The target is a bacterial protein containing a DUF2087 domain. The site bound in the models is made almost entirely of loops, and the binder is an antibody Fv.

Target sequence: MDDALKPYLDAESRITRWPTRKMKQDRAPLLAYLAAKFALGTFYNEKQVNELLKQWHTFEDWALLRRELIEQGYLQRNANGQAYWRTPGEKAYQDKEF

Starting design: VH: QVQLVQSGAEVKKPGSSVKVSCKASGYTSKDYVYHWVRQAPGQGLEWIGWIAPGFGVTEYNEKFKGKATITADESTNTAYMELSSLRSEDTAVYYCARGRLFSALYYWGQGTLVTVSS VL: DIQMTQSPSTLSASVGDRVTITCRSSQSIKTSNGANYLEWYQQKPGKAPKLLIYKASTLQSGVPARFSGSGSGTEFTLTISSLQPDDFATYYCFQNYTSTFTFGQGTKVEVK

Backbone model:
Amino acid sequence: MDDALKPYLDAESRITRWPTRKMKQDRAPLLAYLAAKFALGTFYNEKQVNELLKQWHTFEDWALLRRELIEQGYLQRNANGQAYWRTPGEKAYQDKEF
Amino acid sequence: QVQLVQSGAEVKKPGSSVKVSCKASGYTSKDYVYHWVRQAPGQGLEWIGWIAPGFGVTEYNEKFKGKATITADESTNTAYMELSSLRSEDTAVYYCARGRLFSALYYWGQGTLVTVSS
Amino acid sequence: DIQMTQSPSTLSASVGDRVTITCRSSQSIKTSNGANYLEWYQQKPGKAPKLLIYKASTLQSGVPARFSGSGSGTEFTLTISSLQPDDFATYYCFQNYTSTFTFGQGTKVEVK
Repeated sequence: MDDALKPYLDAESRITRWPTRKMKQDRAPLLAYLAAKFALGTFYNEKQVNELLKQWHTFEDWALLRRELIEQGYLQRNANGQAYWRTPGEKAYQDKEF
Repeated sequence: QVQLVQSGAEVKKPGSSVKVSCKASGYTSKDYVYHWVRQAPGQGLEWIGWIAPGFGVTEYNEKFKGKATITADESTNTAYMELSSLRSEDTAVYYCARGRLFSALYYWGQGTLVTVSS
Repeated sequence: DIQMTQSPSTLSASVGDRVTITCRSSQSIKTSNGANYLEWYQQKPGKAPKLLIYKASTLQSGVPARFSGSGSGTEFTLTISSLQPDDFATYYCFQNYTSTFTFGQGTKVEVK
């Protein structure tokens, strides 16, 4: 487990908060951690993605996490959003505020 | 073990279309995808695209968008690839292959020769 | 799309030779946990390709031990330690790192 994640995990290994802008370097490890909960080669619909994310975080913002996983390239989806799948690639977090 | 059997060779005129089939037998999973791969005479392998039949999701090599259409019928364990507006350069052997996405292409069909000539 | 470039395009070799084929990707195909999403395929005339190696270095079941794969990131090598008559074929590298996949152009290993 990445030591950067420990402050964000509860006793059940769930993510308890989204890293602030000042701590943005922790966002990529956090997204990689969440992405690892998806099986490579498995397809998910949006409800299944949301339910998986609900299992692994506590602050009821699966829409944020799903959007970040897509935008940062940890998940792909088809054009109509009916199917999602994990990709092998992992990327450094890109700050979109600049 | 999985076996993939493709439809037979086709001879087509320029401007027409062709639909090649690939039937899977043996154990399969809803998460397995079909890939299509072409090989023109004397040339290398080119990946065309994949389909996940249970979700109807496809991805294509950009080169083949608008040329190839990949479909599947989950109830018959069969994938299809249709090539439109055939030209002589579409003459090739077309293979199907199967496995989980991001896993190896372990299972291959025998190939289907499509010949486009006037 | 990730481009895959093999060298050489053609290689003449004799039985017993050590054969080395290289494959270069236009960007890294390695994940942060160290997995390289590169495969090697063998193809003989008139036949479908056959998987030899996946994840850059893992030998597929039933493939002879004289085949090995190495490399990481953007540069990969297939080695045949002592070429056998059955090994004259065309070899392709293949990336499955993104949702759109790519073969290298192939390397033909022929008798000489």

All structures are predicted, and each effect described here reflects a model's rating of the interface rather than a measurement. Numbering is sequential along each chain. H: and L: mark the antibody's heavy and light chains, and unprefixed residues belong to the target.

Initially, the heavy chain surrounds Phe43 and Trp85 and hydrogen-bonds to Thr42 and the Leu40 backbone, while the light chain gathers around Pro88. Each trial is compared with the parent sequence, the best design up to that point.

The first trial, H:Ala104Pro, is computed to be favorable. Neither residue makes steady contact with the target, so the contacts offer no explanation, although proline may help by stiffening CDR-H3. The replacement enters the parent sequence.

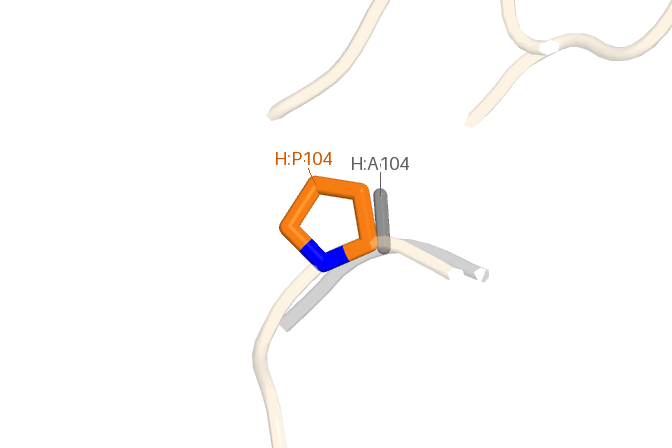
H:Ala104Pro has no target residue close enough to draw; close-ups show the old side chain in gray, the new in orange and target residues in blue. Here and below, any dashes link polar atoms that lie close in one sampled model; the text counts only contacts that most of the models share.

H:Phe55Leu + L:Tyr97Thr ranks far worse. In the parent, H:Phe55 in CDR-H2 lies against Phe43 and Ala83, and L:Tyr97 in CDR-L3 covers Pro88 and Gly89. The variant cannot be placed reliably, perhaps because it gives up aromatic surface at both ends of the site.

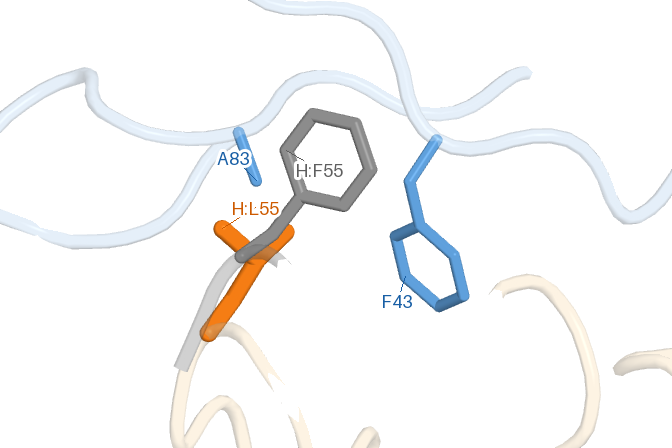
H:Phe55Leu beside Phe43 and Ala83.

H:Ala52Asn + L:Tyr37Phe gives a better predicted binder. H:Asn52 in CDR-H2 still touches Phe43, and L:Phe37 in CDR-L1 still meets Leu40 and Pro88, nonpolar partners that may have little use for a hydroxyl. H:Phe55 now also reaches Tyr44 and Asn45, and H:Arg100 regains a hydrogen bond to the Leu40 backbone. Both replacements are carried forward, with their separate contributions unknown.

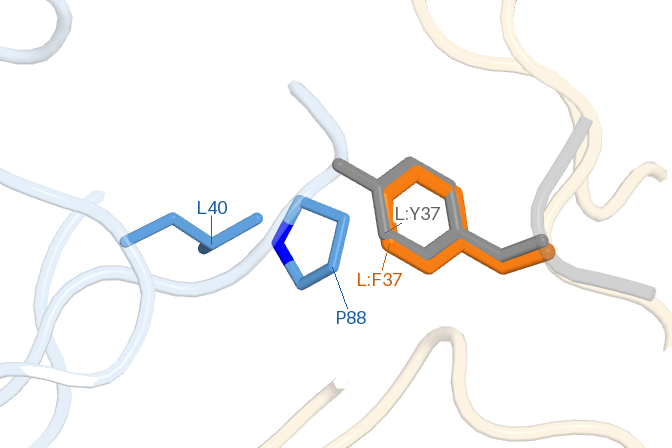
L:Tyr37Phe with Leu40 and Pro88.

H:Asp31Asn, in CDR-H1, leaves the ranking about the same. Like aspartate, asparagine rests against Thr42 and hydrogen-bonds to the Phe43 backbone, which suggests that the negative charge is dispensable. The parent keeps aspartate.

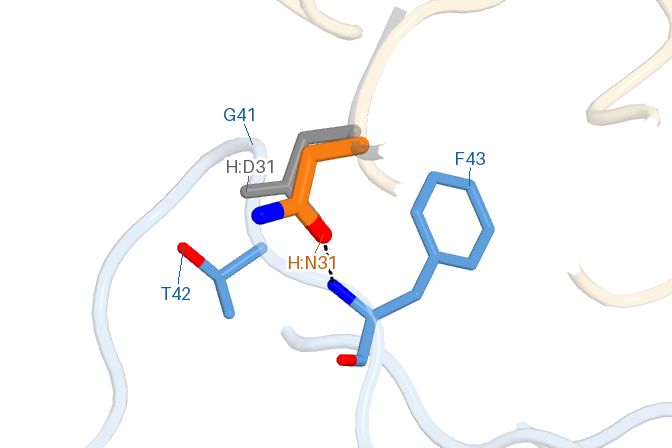
H:Asp31Asn near Gly41, Thr42 and Phe43.

The calculation is indifferent to L:Tyr97Trp + L:Ser99Ala. Tryptophan covers Pro88 and Gly89 as tyrosine does. Alanine trades serine's hydrogen bond to Trp85 for simple contact, and H:Arg100 loses its bond to Leu40. Neither bond appears essential, and the parent stands.

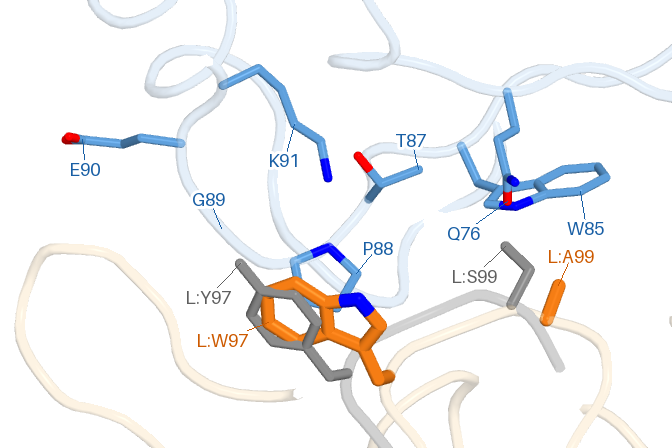
L:Tyr97Trp + L:Ser99Ala near Trp85, Pro88 and Gly89.

H:Asp31Ser + H:Phe102Leu is strongly disfavored. H:Asp31 normally engages Thr42 and the Phe43 backbone, while the ring of H:Phe102 in CDR-H3 spans Leu40, Trp85, Thr87 and Pro88. No dependable binding arrangement emerges, so the loss cannot be traced to either replacement.

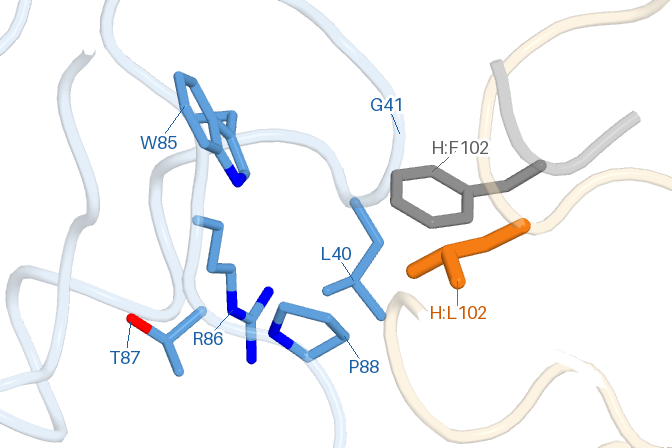
H:Phe102Leu among Leu40, Trp85, Thr87 and Pro88.

H:Phe55Ser + H:Phe102Leu yields a much poorer predicted binder. Besides changing the ring at H:102, it puts a small polar group where H:Phe55 lies across Phe43, Tyr44, Asn45 and Ala83. The model finds no convincing placement. Sharing H:Phe102Leu with the previous trial makes that replacement suspect, but does not isolate it.

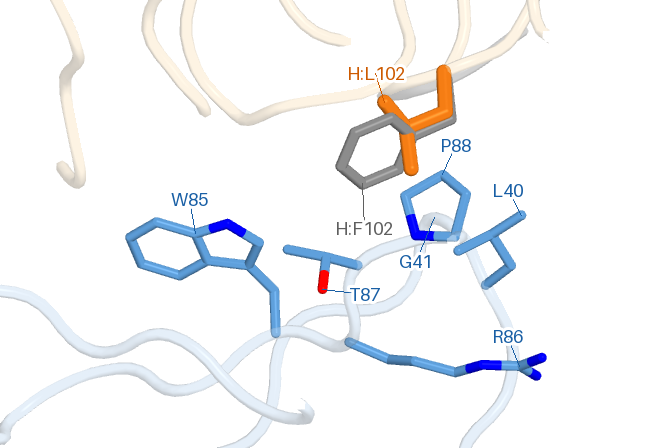
H:Phe102Leu overlaid on the parent's pose near Leu40, Trp85 and Pro88.

H:Asp31Tyr + L:Phe37Val is computed to be highly unfavorable, and its position on the target is uncertain. Tyrosine may be too bulky for aspartate's place beside Thr42 and the Phe43 backbone, or valine too short to reach Leu40 and Pro88 as phenylalanine does.

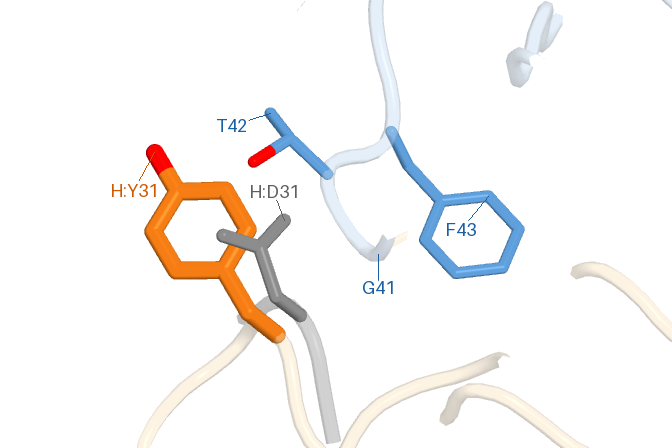
H:Asp31Tyr overlaid on the parent's pose beside Gly41, Thr42 and Phe43.

With H:Trp50Pro + H:Arg100Thr, the design ranks far worse. The parent's H:Trp50, at the base of CDR-H2, contacts both Phe43 and Trp85, and H:Arg100 in CDR-H3 hydrogen-bonds to Thr42 and the backbone of Leu40 and Gly41. The variant has no reliable docking. Proline removes a broad ring and could distort the strand, while threonine lacks arginine's reach.

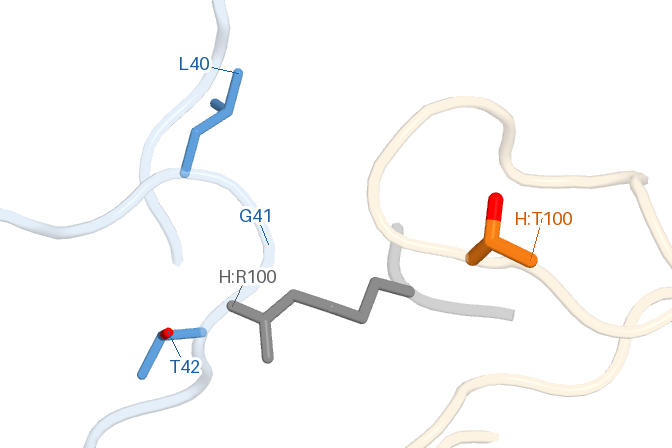
H:Arg100Thr overlaid on the parent's pose near Leu40, Gly41 and Thr42.

H:Val57Ala + H:Glu59Val, both in CDR-H2, is favored by the calculation. Alanine maintains contact with Asn78 and Trp85, and valine with Trp85, although H:Arg100 loses its bond to Leu40. A nonpolar side chain may suit the tryptophan ring better than glutamate, especially with acidic Asp95 and Glu97 nearby, but neither replacement is tested alone. Both join the parent sequence.

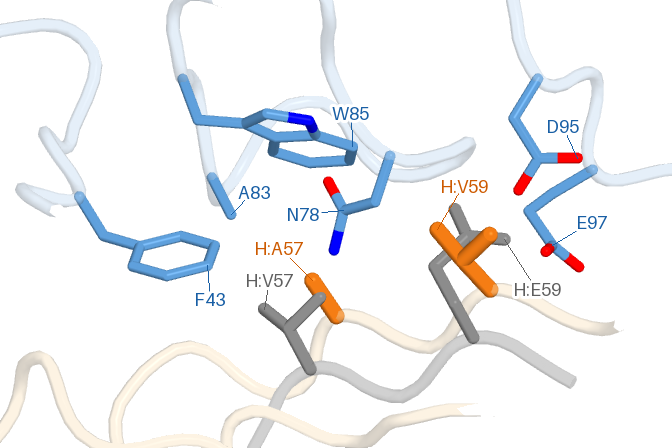
H:Val57Ala + H:Glu59Val near Asn78, Trp85, Asp95 and Glu97.

H:Arg100His makes no appreciable difference to the ranking. Arginine hydrogen-bonds to Thr42 and the Gly41 backbone, whereas histidine only grazes Gly41. These bonds therefore seem to contribute little on balance. The parent retains arginine.

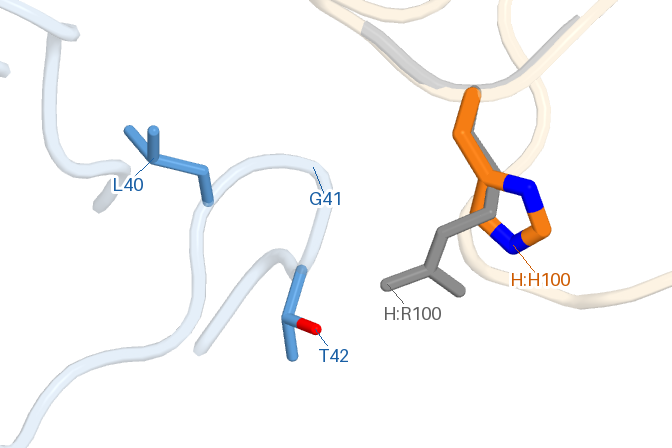
H:Arg100His beside Leu40, Gly41 and Thr42.

H:Val33Ile + H:Phe102Gly is computed to be about neutral. Isoleucine in CDR-H1 preserves the contact with Phe43, but glycine gives up Leu40, Trp85 and Thr87 and scarcely reaches Pro88. H:Leu101 picks up Pro88 as L:Thr31 and L:Tyr97 release it, and L:Thr31 and L:Phe37 gain Gly89. This rearrangement may compensate, so the earlier H:Phe102Leu losses do not prove that a ring is required. The parent is unchanged.

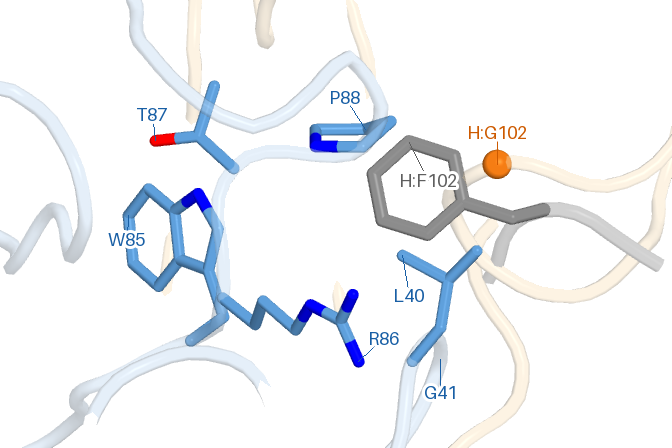
H:Phe102Gly near Leu40, Trp85, Thr87 and Pro88.

H:Val59Ile ranks level with the parent. Both branched side chains lean on Trp85, and a new hydrogen bond from L:Ser99 to Gln76 brings no clear benefit. Either nonpolar residue seems to fit, and valine stays.

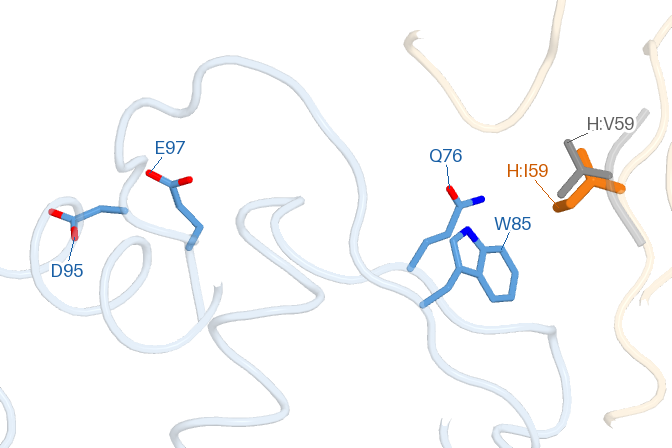
H:Val59Ile with Gln76, Trp85, Asp95 and Glu97.

L:Tyr97Arg is neither favored nor disfavored. Where tyrosine covers Pro88 and Gly89, arginine touches Pro88 and Tyr93 and hydrogen-bonds to the Pro88 backbone. The antibody shifts, and L:Thr31 gains Gly89. A long side chain can apparently stand in for the ring, but tyrosine is kept.

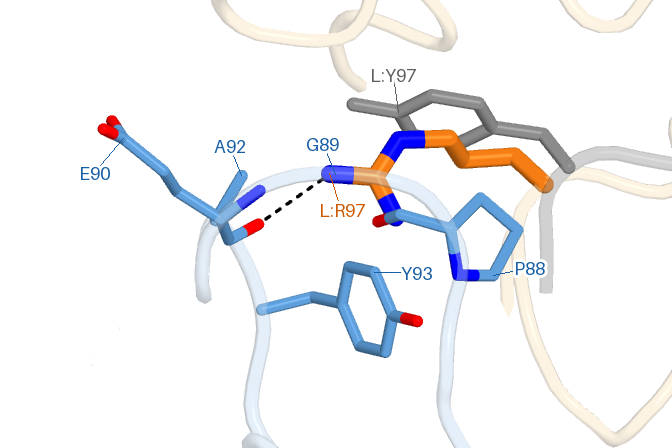
L:Tyr97Arg near Pro88, Gly89 and Tyr93.

H:Thr58Tyr + L:Tyr97Phe gives a comparable predicted binder. H:58 in CDR-H2 goes from no steady contact to brushing Asn78, and phenylalanine preserves the contacts with Pro88 and Gly89 without a hydroxyl. The H:Gly56 backbone gains a hydrogen bond to Asn78, and H:Ala57 reaches Phe43. Added contacts need not improve a design, and the parent stands.

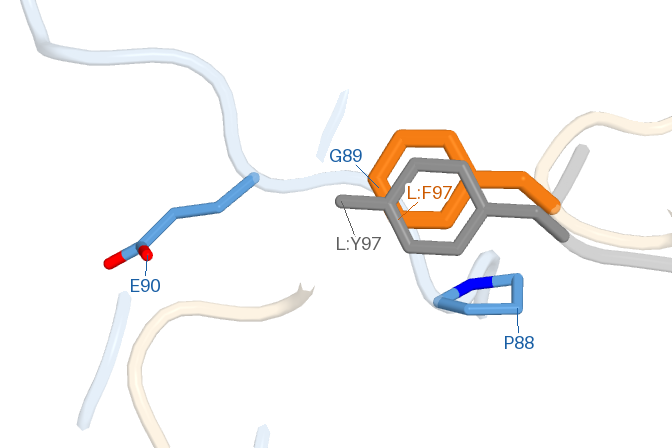
L:Tyr97Phe beside Pro88, Gly89 and Glu90.

L:Thr31Val + L:Thr98Val is computed to be unfavorable. L:31 in CDR-L1 still touches Pro88, and L:98 in CDR-L3 remains without steady contact, but L:Tyr97 loses Pro88. That contact has been lost before without penalty, so it is an incomplete explanation. The threonine hydroxyls may help shape or solvate these loops.

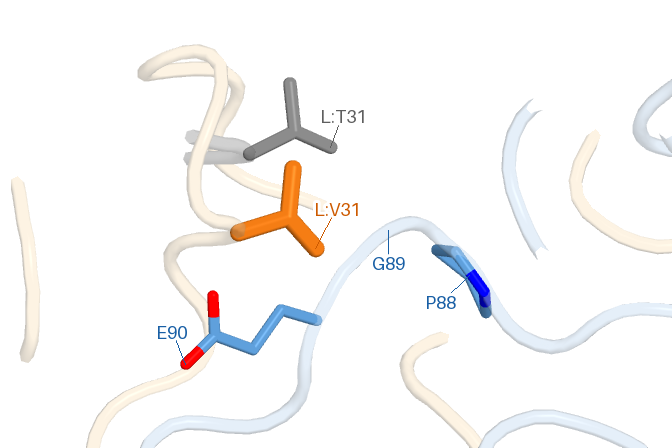
L:Thr31Val near Pro88, Gly89 and Glu90.

H:Phe55Leu + L:Phe37Met ranks worse. Leucine retains Phe43, Tyr44, Asn45 and Ala83, whereas methionine holds neither Leu40 nor Pro88. The antibody shifts, and L:Tyr97 also leaves Pro88. This points toward the missing ring at L:37, although a cost from leucine cannot be excluded.

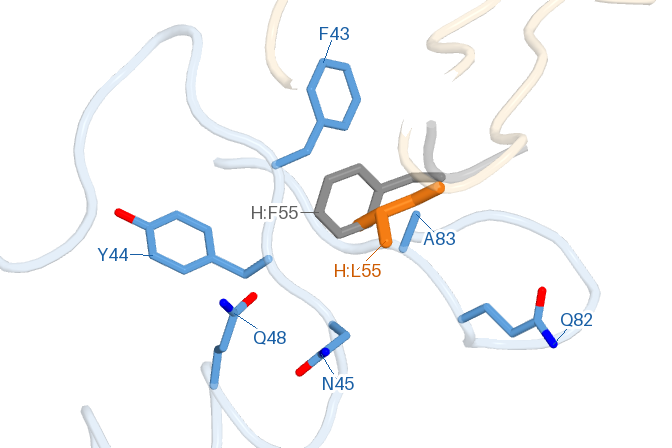
H:Phe55Leu with Phe43, Tyr44, Asn45 and Ala83.

The calculation strongly disfavors H:Leu101Tyr + L:Thr98Ala. Leucine in CDR-H3 contacts Phe43 and Trp85. Tyrosine adds Leu40, Gly41 and Pro88, with hydrogen bonds to the Gly41 and Arg86 backbone, while L:Ala98 lightly brushes Pro88. However, the antibody moves, H:Arg100 loses its bond to Thr42, and H:Phe102 leaves Trp85 and Thr87 while gaining Gly41. The larger side chain may make its contacts by displacing its neighbors, though the alanine could also contribute.

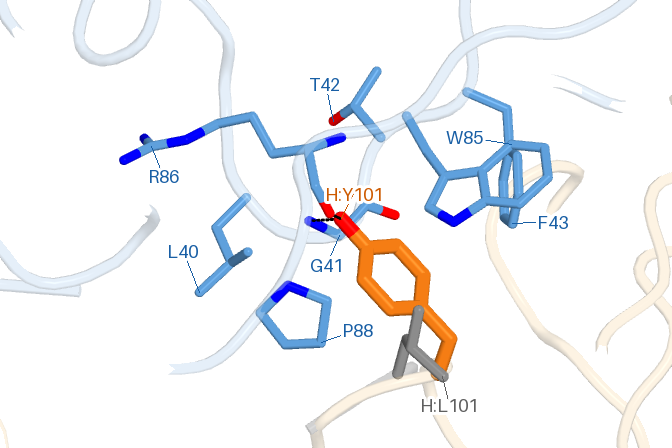
H:Leu101Tyr near Gly41, Phe43, Trp85 and Arg86, with the parent overlaid on the new pose.

The best design overall combines H:Ala52Asn + H:Val57Ala + H:Glu59Val + H:Ala104Pro + L:Tyr37Phe. It is a far better predicted binder than the starting design, with moderate confidence in the modelled interface.

Final design: VH: QVQLVQSGAEVKKPGSSVKVSCKASGYTSKDYVYHWVRQAPGQGLEWIGWINPGFGATVYNEKFKGKATITADESTNTAYMELSSLRSEDTAVYYCARGRLFSPLYYWGQGTLVTVSS VL: DIQMTQSPSTLSASVGDRVTITCRSSQSIKTSNGANFLEWYQQKPGKAPKLLIYKASTLQSGVPARFSGSGSGTEFTLTISSLQPDDFATYYCFQNYTSTFTFGQGTKVEVK

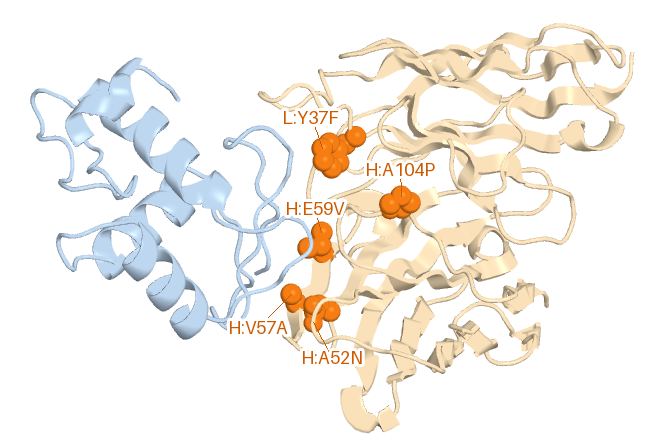
The final complex, with the target in pale blue, the binder in pale orange and side chains that differ from the start as orange spheres.

Against this target, the predictions favor largely nonpolar coverage of Phe43, Trp85 and Pro88. H:Trp50 and H:Leu101 bridge the two target aromatics. H:Phe55, H:Asn52 and valine or isoleucine at H:33 flank Phe43, while alanine at H:57 and valine or isoleucine at H:59 suit Trp85. Around Pro88, the models favor phenylalanine at L:37, threonine at L:31 and an aromatic residue or arginine at L:97. H:Phe102 links both regions, though glycine is tolerated alongside H:Ile33. Aspartate or asparagine at H:31 meets the Phe43 backbone, and proline at H:104 helps without steady contact. The side-chain hydrogen bonds of H:Arg100 and L:Ser99 appear optional.

The predictions argue against removing the rings at H:50, H:55 or L:37, placing leucine at H:102, tyrosine at H:101, serine or tyrosine at H:31, or threonine at H:100 or L:97, and replacing the threonines at L:31 and L:98. Each of these cautions comes from paired replacements, so the individual effects remain uncertain.